The target was a contact-dependent growth inhibition system immunity protein from Nocardioides.

Target sequence: MLEDRYPALWHFLGAYLHQDWRDQYSSPQEALLDLLDGDPEEAPALIDEIDDLTTSASTEELDDLIVELGSFYRPSRDGRDAREWLNELRGLTANAIRASSRGEGRERN

Starting nanobody, numbered sequentially along the chain: QVQLQESGGGSVQAGGSLTLSCAASGYTEKITSIGWFRQAPGKENEGVAAIIYSLGIATYADSVKGRFTISRDNAKDTVYLRMNSLKPEDTAIYYCASRLSRRNRGGRERYWGQGTQVTVSS

Every structure and binding effect described here was computed, and none was measured.

## Round 1: position 101

The first edit, S to R at position 101 in the binder's CDR3, left predicted binding about the same. The serine had no lasting contact with the target, and the longer, positively charged arginine found none either. The starting design remained the parent.

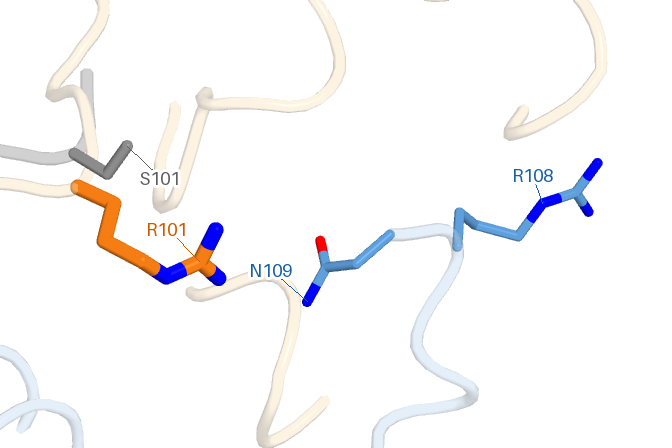
S to R at position 101 with target R108 and N109; in the close-ups, the old side chain is gray, the new one orange and target residues blue. These views use one predicted model apiece and draw its polar contacts as dashes; the discussion ignores those that don't recur across predictions.

## Round 2: position 57

With I to H at position 57, in CDR2, predicted binding was much weaker. The isoleucine had rested against target L33, N95 and A96, all in helices. With histidine, the complex could not be placed reliably. A polar ring probably made a poor substitute for a branched hydrocarbon on this largely nonpolar patch, and the edit was dropped.

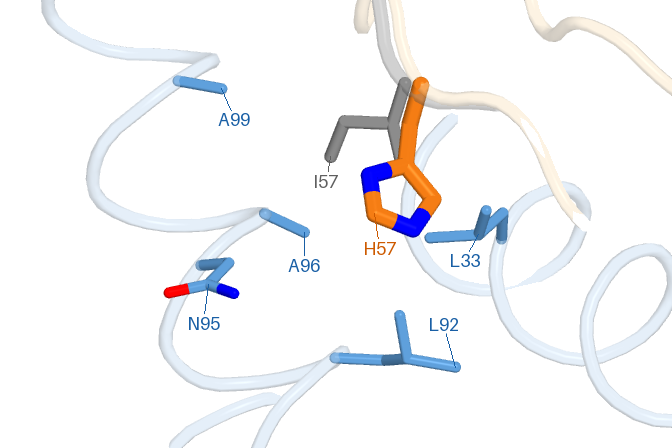
I to H at position 57, with target L33, L92, N95, A96 and A99.

## Round 3: position 99

Changing R to S at position 99, in CDR3, was expected to hurt. The arginine had hydrogen-bonded to the backbone of target Q24 and lain against target Y25. Serine kept neither interaction, presumably because it was too short to reach. The parent kept R99.

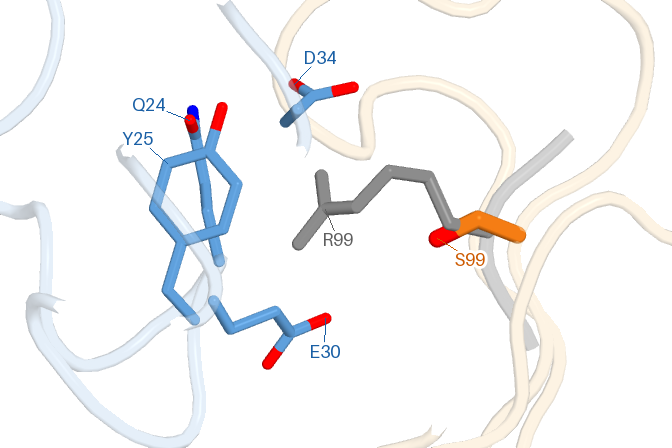
R to S at position 99, with target Q24, Y25, E30 and D34.

## Round 4: position 103

R to L at position 103, also in CDR3, made no real difference to predicted binding. Neither side chain engaged the target consistently, so trading a charge for a hydrophobic group apparently had little to act on. The parent stayed as it was.

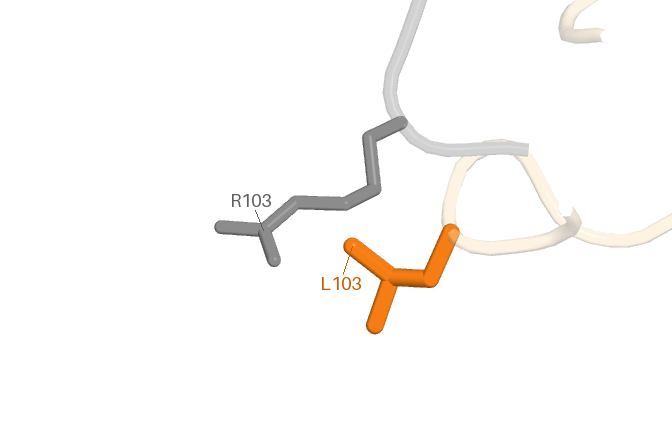
R to L at position 103, with no target residue near enough to draw.

## Round 5: position 110

After R to L at position 110, in CDR3, the nanobody was predicted to bind more tightly. The arginine had touched target Q24, hydrogen-bonded to its backbone and formed a salt bridge with target E30. Leucine retained only the side-by-side contact with Q24.

The lost bonds did not explain the gain. One possibility was that they had barely repaid the cost of pulling a flexible, charged side chain out of water, and that a nonpolar one sat against Q24 more cheaply. This design became the parent.

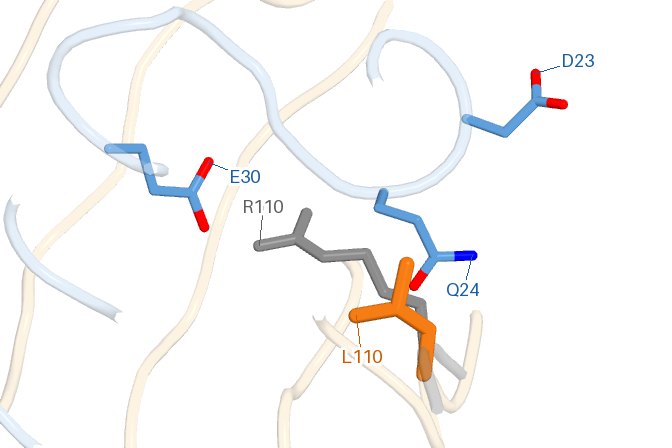
R to L at position 110, with target D23, Q24 and E30.

## Round 6: position 106

Predicted binding was weaker with G to R at position 106, in CDR3. The glycine had only grazed target Y16, H18 and Y25, and the arginine merely brushed target Q24. Such faint contacts explained little. Glycine allows backbone shapes that other residues resist, so the loop may have needed that freedom. G106 stayed.

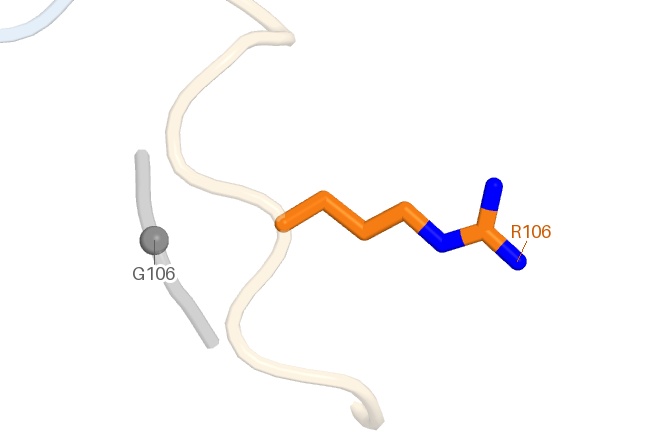
G to R at position 106, with the old binder laid onto the new pose and no target residue close enough to draw.

## Round 7: position 33

The edit S to Q at position 33, in the binder's CDR1, was expected to hurt badly. The small serine had sat just within reach of target E30, whereas glutamine left the binding arrangement uncertain. There may have been too little room for a long polar side chain there. The edit was discarded.

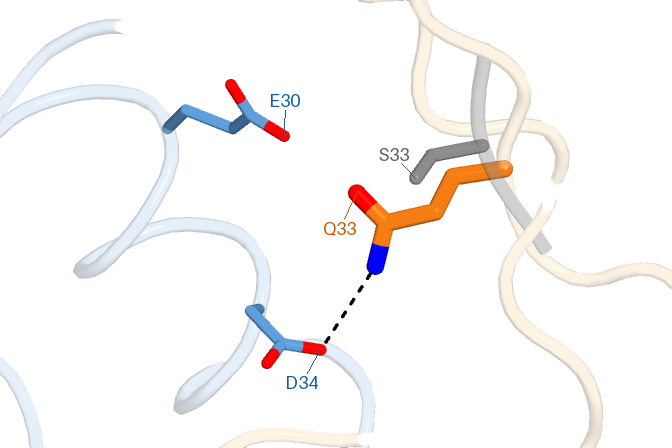
S to Q at binder position 33, with target E30 and D34.

## Round 8: position 55

L to F at position 55, in CDR2, made predicted binding stronger. The leucine had touched target L33 and A99. Phenylalanine kept those and spread onto target L36, D37 and A96, suggesting that its broad ring covered this mostly hydrophobic helical surface more fully.

Elsewhere, binder R108 gained a salt bridge with target D34, while binder T59 lost touch with target L33. The design carrying F55 and L110 became the parent.

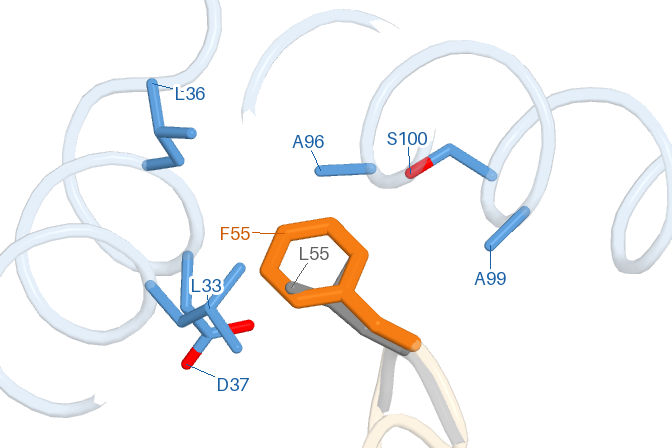
L to F at position 55, with target L33, L36, D37, A96, A99 and S100.

## Round 9: position 59

With T to D at position 59, in CDR2, the design was predicted to bind far more weakly. The threonine had nestled against target Q29 and E30. Aspartate gave that up for a hydrogen bond to target S27, and the salt bridge between binder K65 and target E88 disappeared. Losing threonine's snug fit probably mattered, and a negative charge near E30 may have added to the cost. T59 was retained.

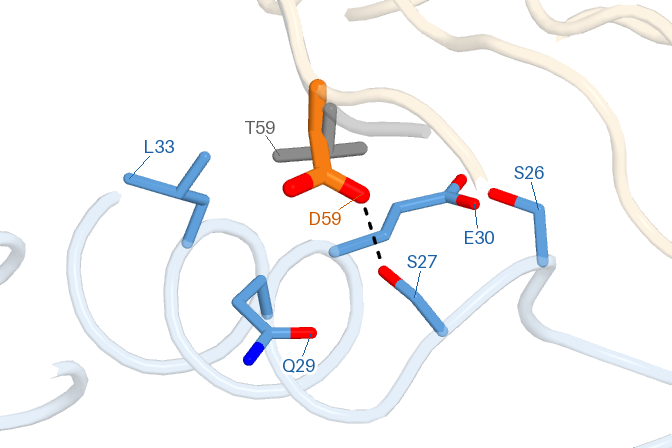
T to D at position 59, with target S26, S27, Q29, E30 and L33.

## Round 10: positions 50 and 57

Two CDR2 edits came together, A to E at position 50 and I to V at position 57, and predicted binding was much weaker. In the parent, A50 lay against target E30, and I57 against target L33 and N95. The variant gave no trustworthy model of the complex.

Glutamate could have crowded and repelled E30, and valine could have left a gap, but this round could not separate the two effects. Neither edit was kept.

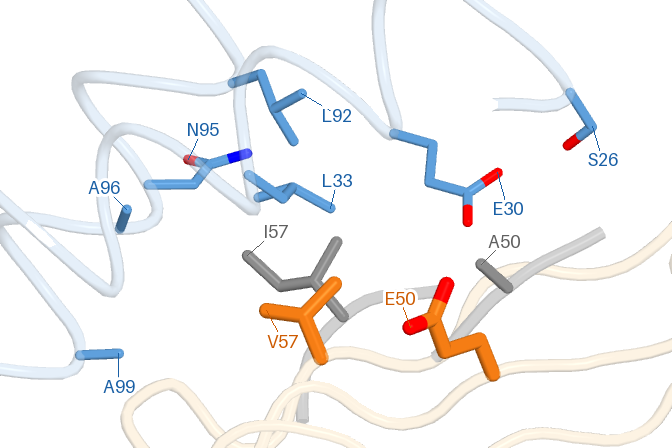
A to E at position 50 and I to V at position 57, with target S26, E30, L33, L92, N95, A96 and A99.

## Round 11: position 59

T to S at position 59 was expected to hurt severely. Serine still met target E30 but lost threonine's contact with target Q29. Binder F37 also parted from target S26, and the bridge from binder K65 to target E88 broke, although binder R99 gained one with target D34.

Serine is threonine without its methyl group, so that small piece of bulk seemed to help seat the wider interface. The parent was unchanged.

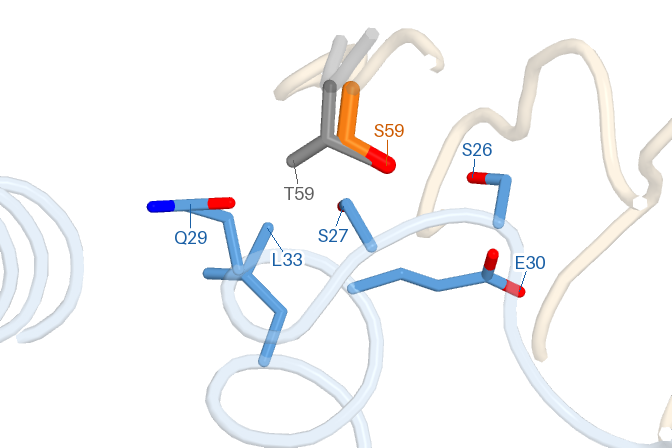
T to S at position 59, with target S26, S27, Q29, E30 and L33.

## Round 12: position 59

Predicted binding was far weaker with T to H at position 59. Where threonine had fitted against target Q29 and E30, histidine left the nanobody without a dependable placement. Acidic, smaller and larger replacements had now all fared poorly, pointing to a need for threonine's compact, branched shape. T59 stayed.

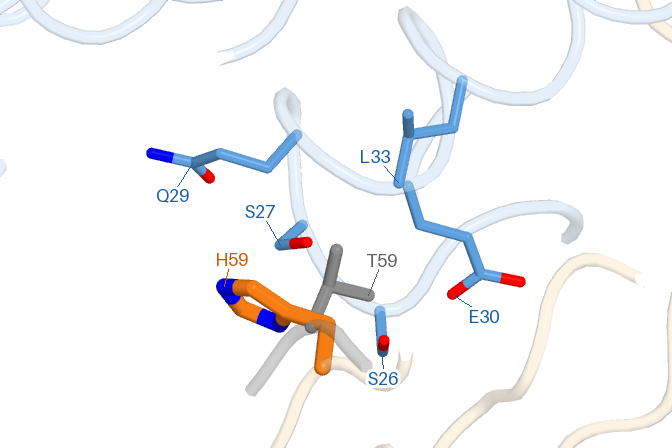
T to H at position 59, with target S26, S27, Q29, E30 and L33.

## Round 13: position 57

On its own, I to V at position 57 made predicted binding much weaker. Valine, one carbon shorter, still touched target L33 but no longer reached target N95. The binder shifted on the target, and its F55 lost contact with target A99.

Together with the histidine result, this suggested that the site needed both isoleucine's length and its nonpolar character. The valine could also have accounted for the loss in round 10, leaving the effect of E50 unknown. The parent kept I57.

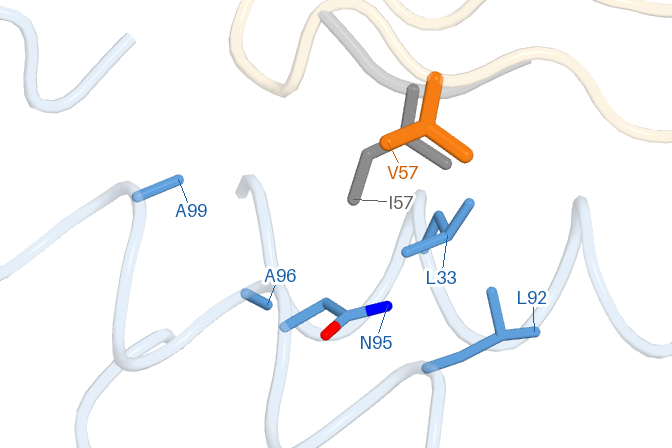
I to V at position 57, with target L33, L92, N95, A96 and A99.

## Round 14: position 55

The variant with F to Y at position 55 was predicted to bind more weakly. Tyrosine covered the same target residues, L33, L36, D37, A96 and A99, and added hydrogen bonds to the backbone of L36 and D37. However, binder R108 lost its salt bridge with target D34. The hydroxyl may have cost more to bury than its bonds returned, and F55 remained.

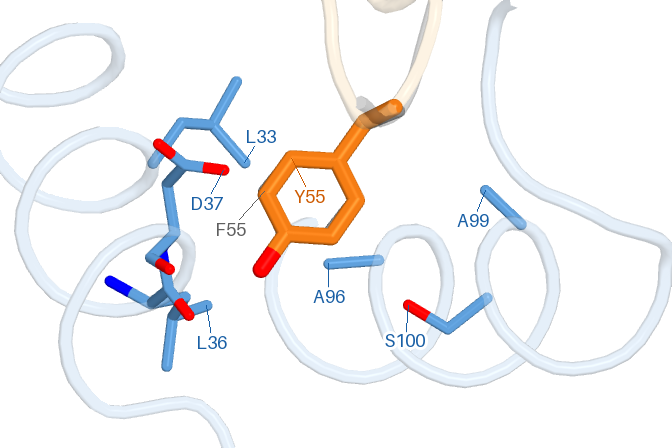
F to Y at position 55, with target L33, L36, D37, A96, A99 and S100.

## Round 15: positions 52 and 103

Predicted binding was stronger with the pair I to N at position 52, in CDR2, and R to E at position 103, in CDR3. Asparagine lay against target L33 just as isoleucine had, and neither residue at 103 held a contact with the target.

The contacts therefore left the gain unexplained. A change in loop shape or overall charge might have contributed, but neither edit was tried alone, so neither could take the credit. Both passed into the new parent.

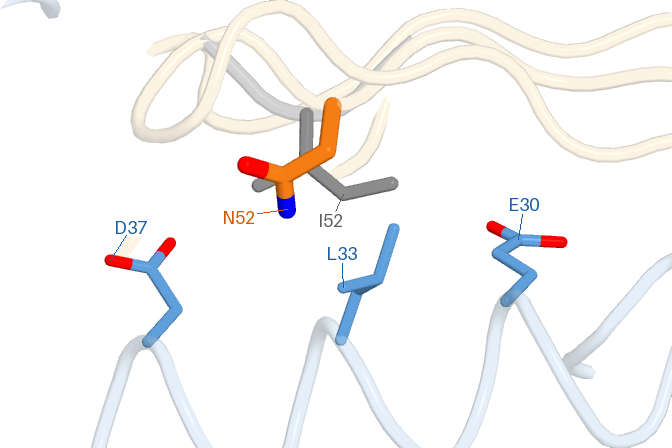
I to N at position 52, with target E30, L33 and D37.

## Round 16: position 54

With S to R at position 54, in CDR2, predicted binding hardly moved. The serine had hydrogen-bonded to target D37. Arginine leaned on that same residue, bonded to its backbone and formed a salt bridge with it. The extra interactions were perhaps offset by the cost of fixing a long side chain in place. The parent kept S54.

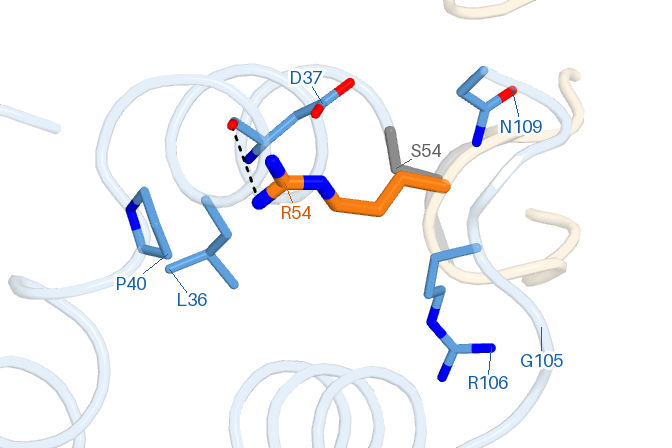
S to R at position 54, with target L36, D37, P40, G105, R106 and N109.

## Round 17: position 53

Y to H at position 53, in CDR2, was expected to hurt. Neither ring had a persistent contact with the target, yet the interface changed around them. Binder T32 met target D37, and binder F37 gained target D23 and Q24 while losing S26. The tyrosine may have acted indirectly by supporting the binder's loops, and it was retained.

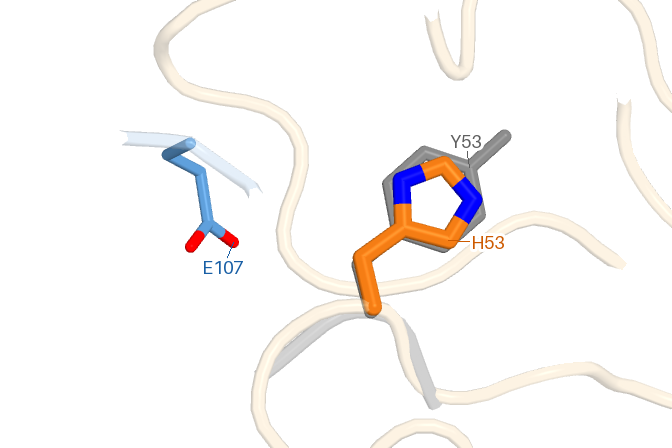
Y to H at position 53, with target E107.

## Round 18: position 33

S to V at position 33, in CDR1, left predicted binding essentially level. Valine pressed against target E30, which serine had only skimmed. Binder R102 gained a salt bridge with target D34, but binder T59 lost its contact with E30. The site seemed to accept a compact side chain, unlike the longer glutamine, without any net benefit. S33 stayed.

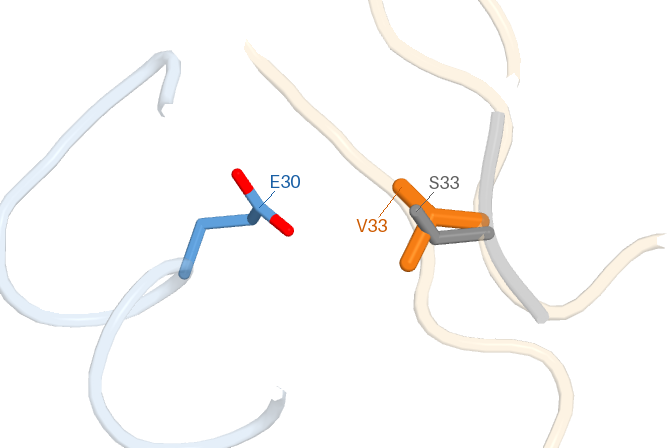
S to V at binder position 33, with target E30.

## Round 19: position 110

The design with L to F at position 110 was predicted to bind about as tightly as the parent. Both side chains rested on target Q24, and the larger ring found no further partner. Either nonpolar residue seemed adequate here, so L110 remained.

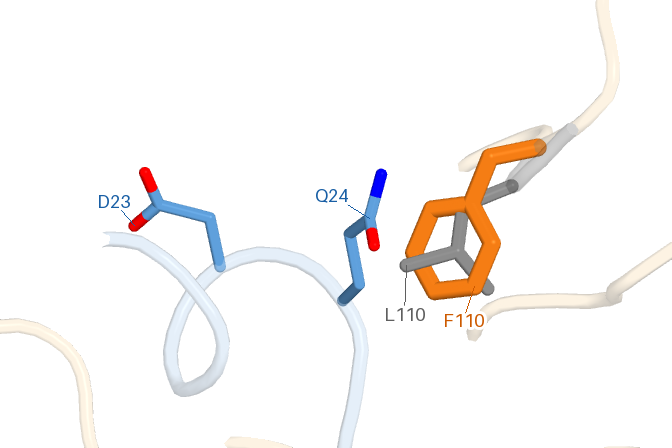
L to F at position 110, with target D23 and Q24.

## The final design

The best design overall came from round 15. It carried I to N at position 52, L to F at position 55, R to E at position 103 and R to L at position 110. Its predicted binding was much stronger than the starting nanobody's, and its interface was modelled with confidence.

Final sequence: QVQLQESGGGSVQAGGSLTLSCAASGYTEKITSIGWFRQAPGKENEGVAAINYSFGIATYADSVKGRFTISRDNAKDTVYLRMNSLKPEDTAIYYCASRLSRENRGGRELYWGQGTQVTVSS

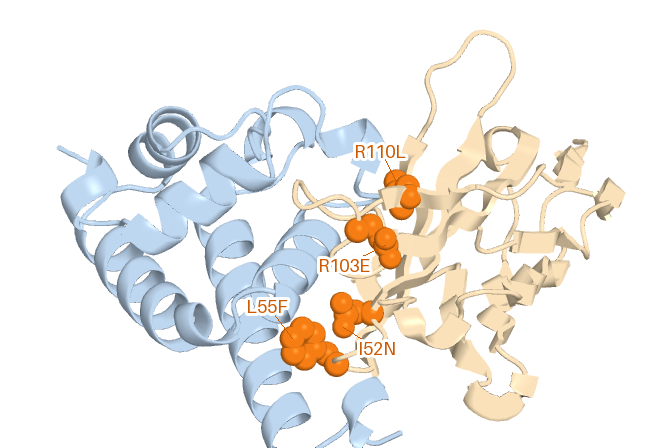
The whole final complex, with the target pale blue, the binder pale orange and side chains that differ from the start as orange spheres.

## What this target wanted

The predictions favored a closely fitted CDR2. The binder needed a nonpolar aromatic ring at 55, over target L33, L36, D37, A96 and A99, and a full-length isoleucine at 57, against target L33, N95 and A96. Threonine at 59 suited target Q29 and E30, and serine at 54 sufficed for target D37. N52, beside target L33, was favored together with E103, their separate roles unresolved.

In CDR3, the predictions favored arginine at 99, which in the final model reached target Q24, Y25 and E30, and leucine or phenylalanine at 110, against Q24. Binder A50 touched target E30, while the framework contributed F37 against target Y25 and S26, and salt bridges from D62 to target R80 and from K65 to target E88. These framework positions were never varied.

The changes to avoid were shortening 57 or 99, putting histidine at 57, replacing T59, adding a hydroxyl to F55 and placing glutamine at binder position 33. Y53 and G106 also seemed worth keeping despite little direct contact. Additional hydrogen bonds or salt bridges did not by themselves make predicted binding stronger; close fit appeared to matter more.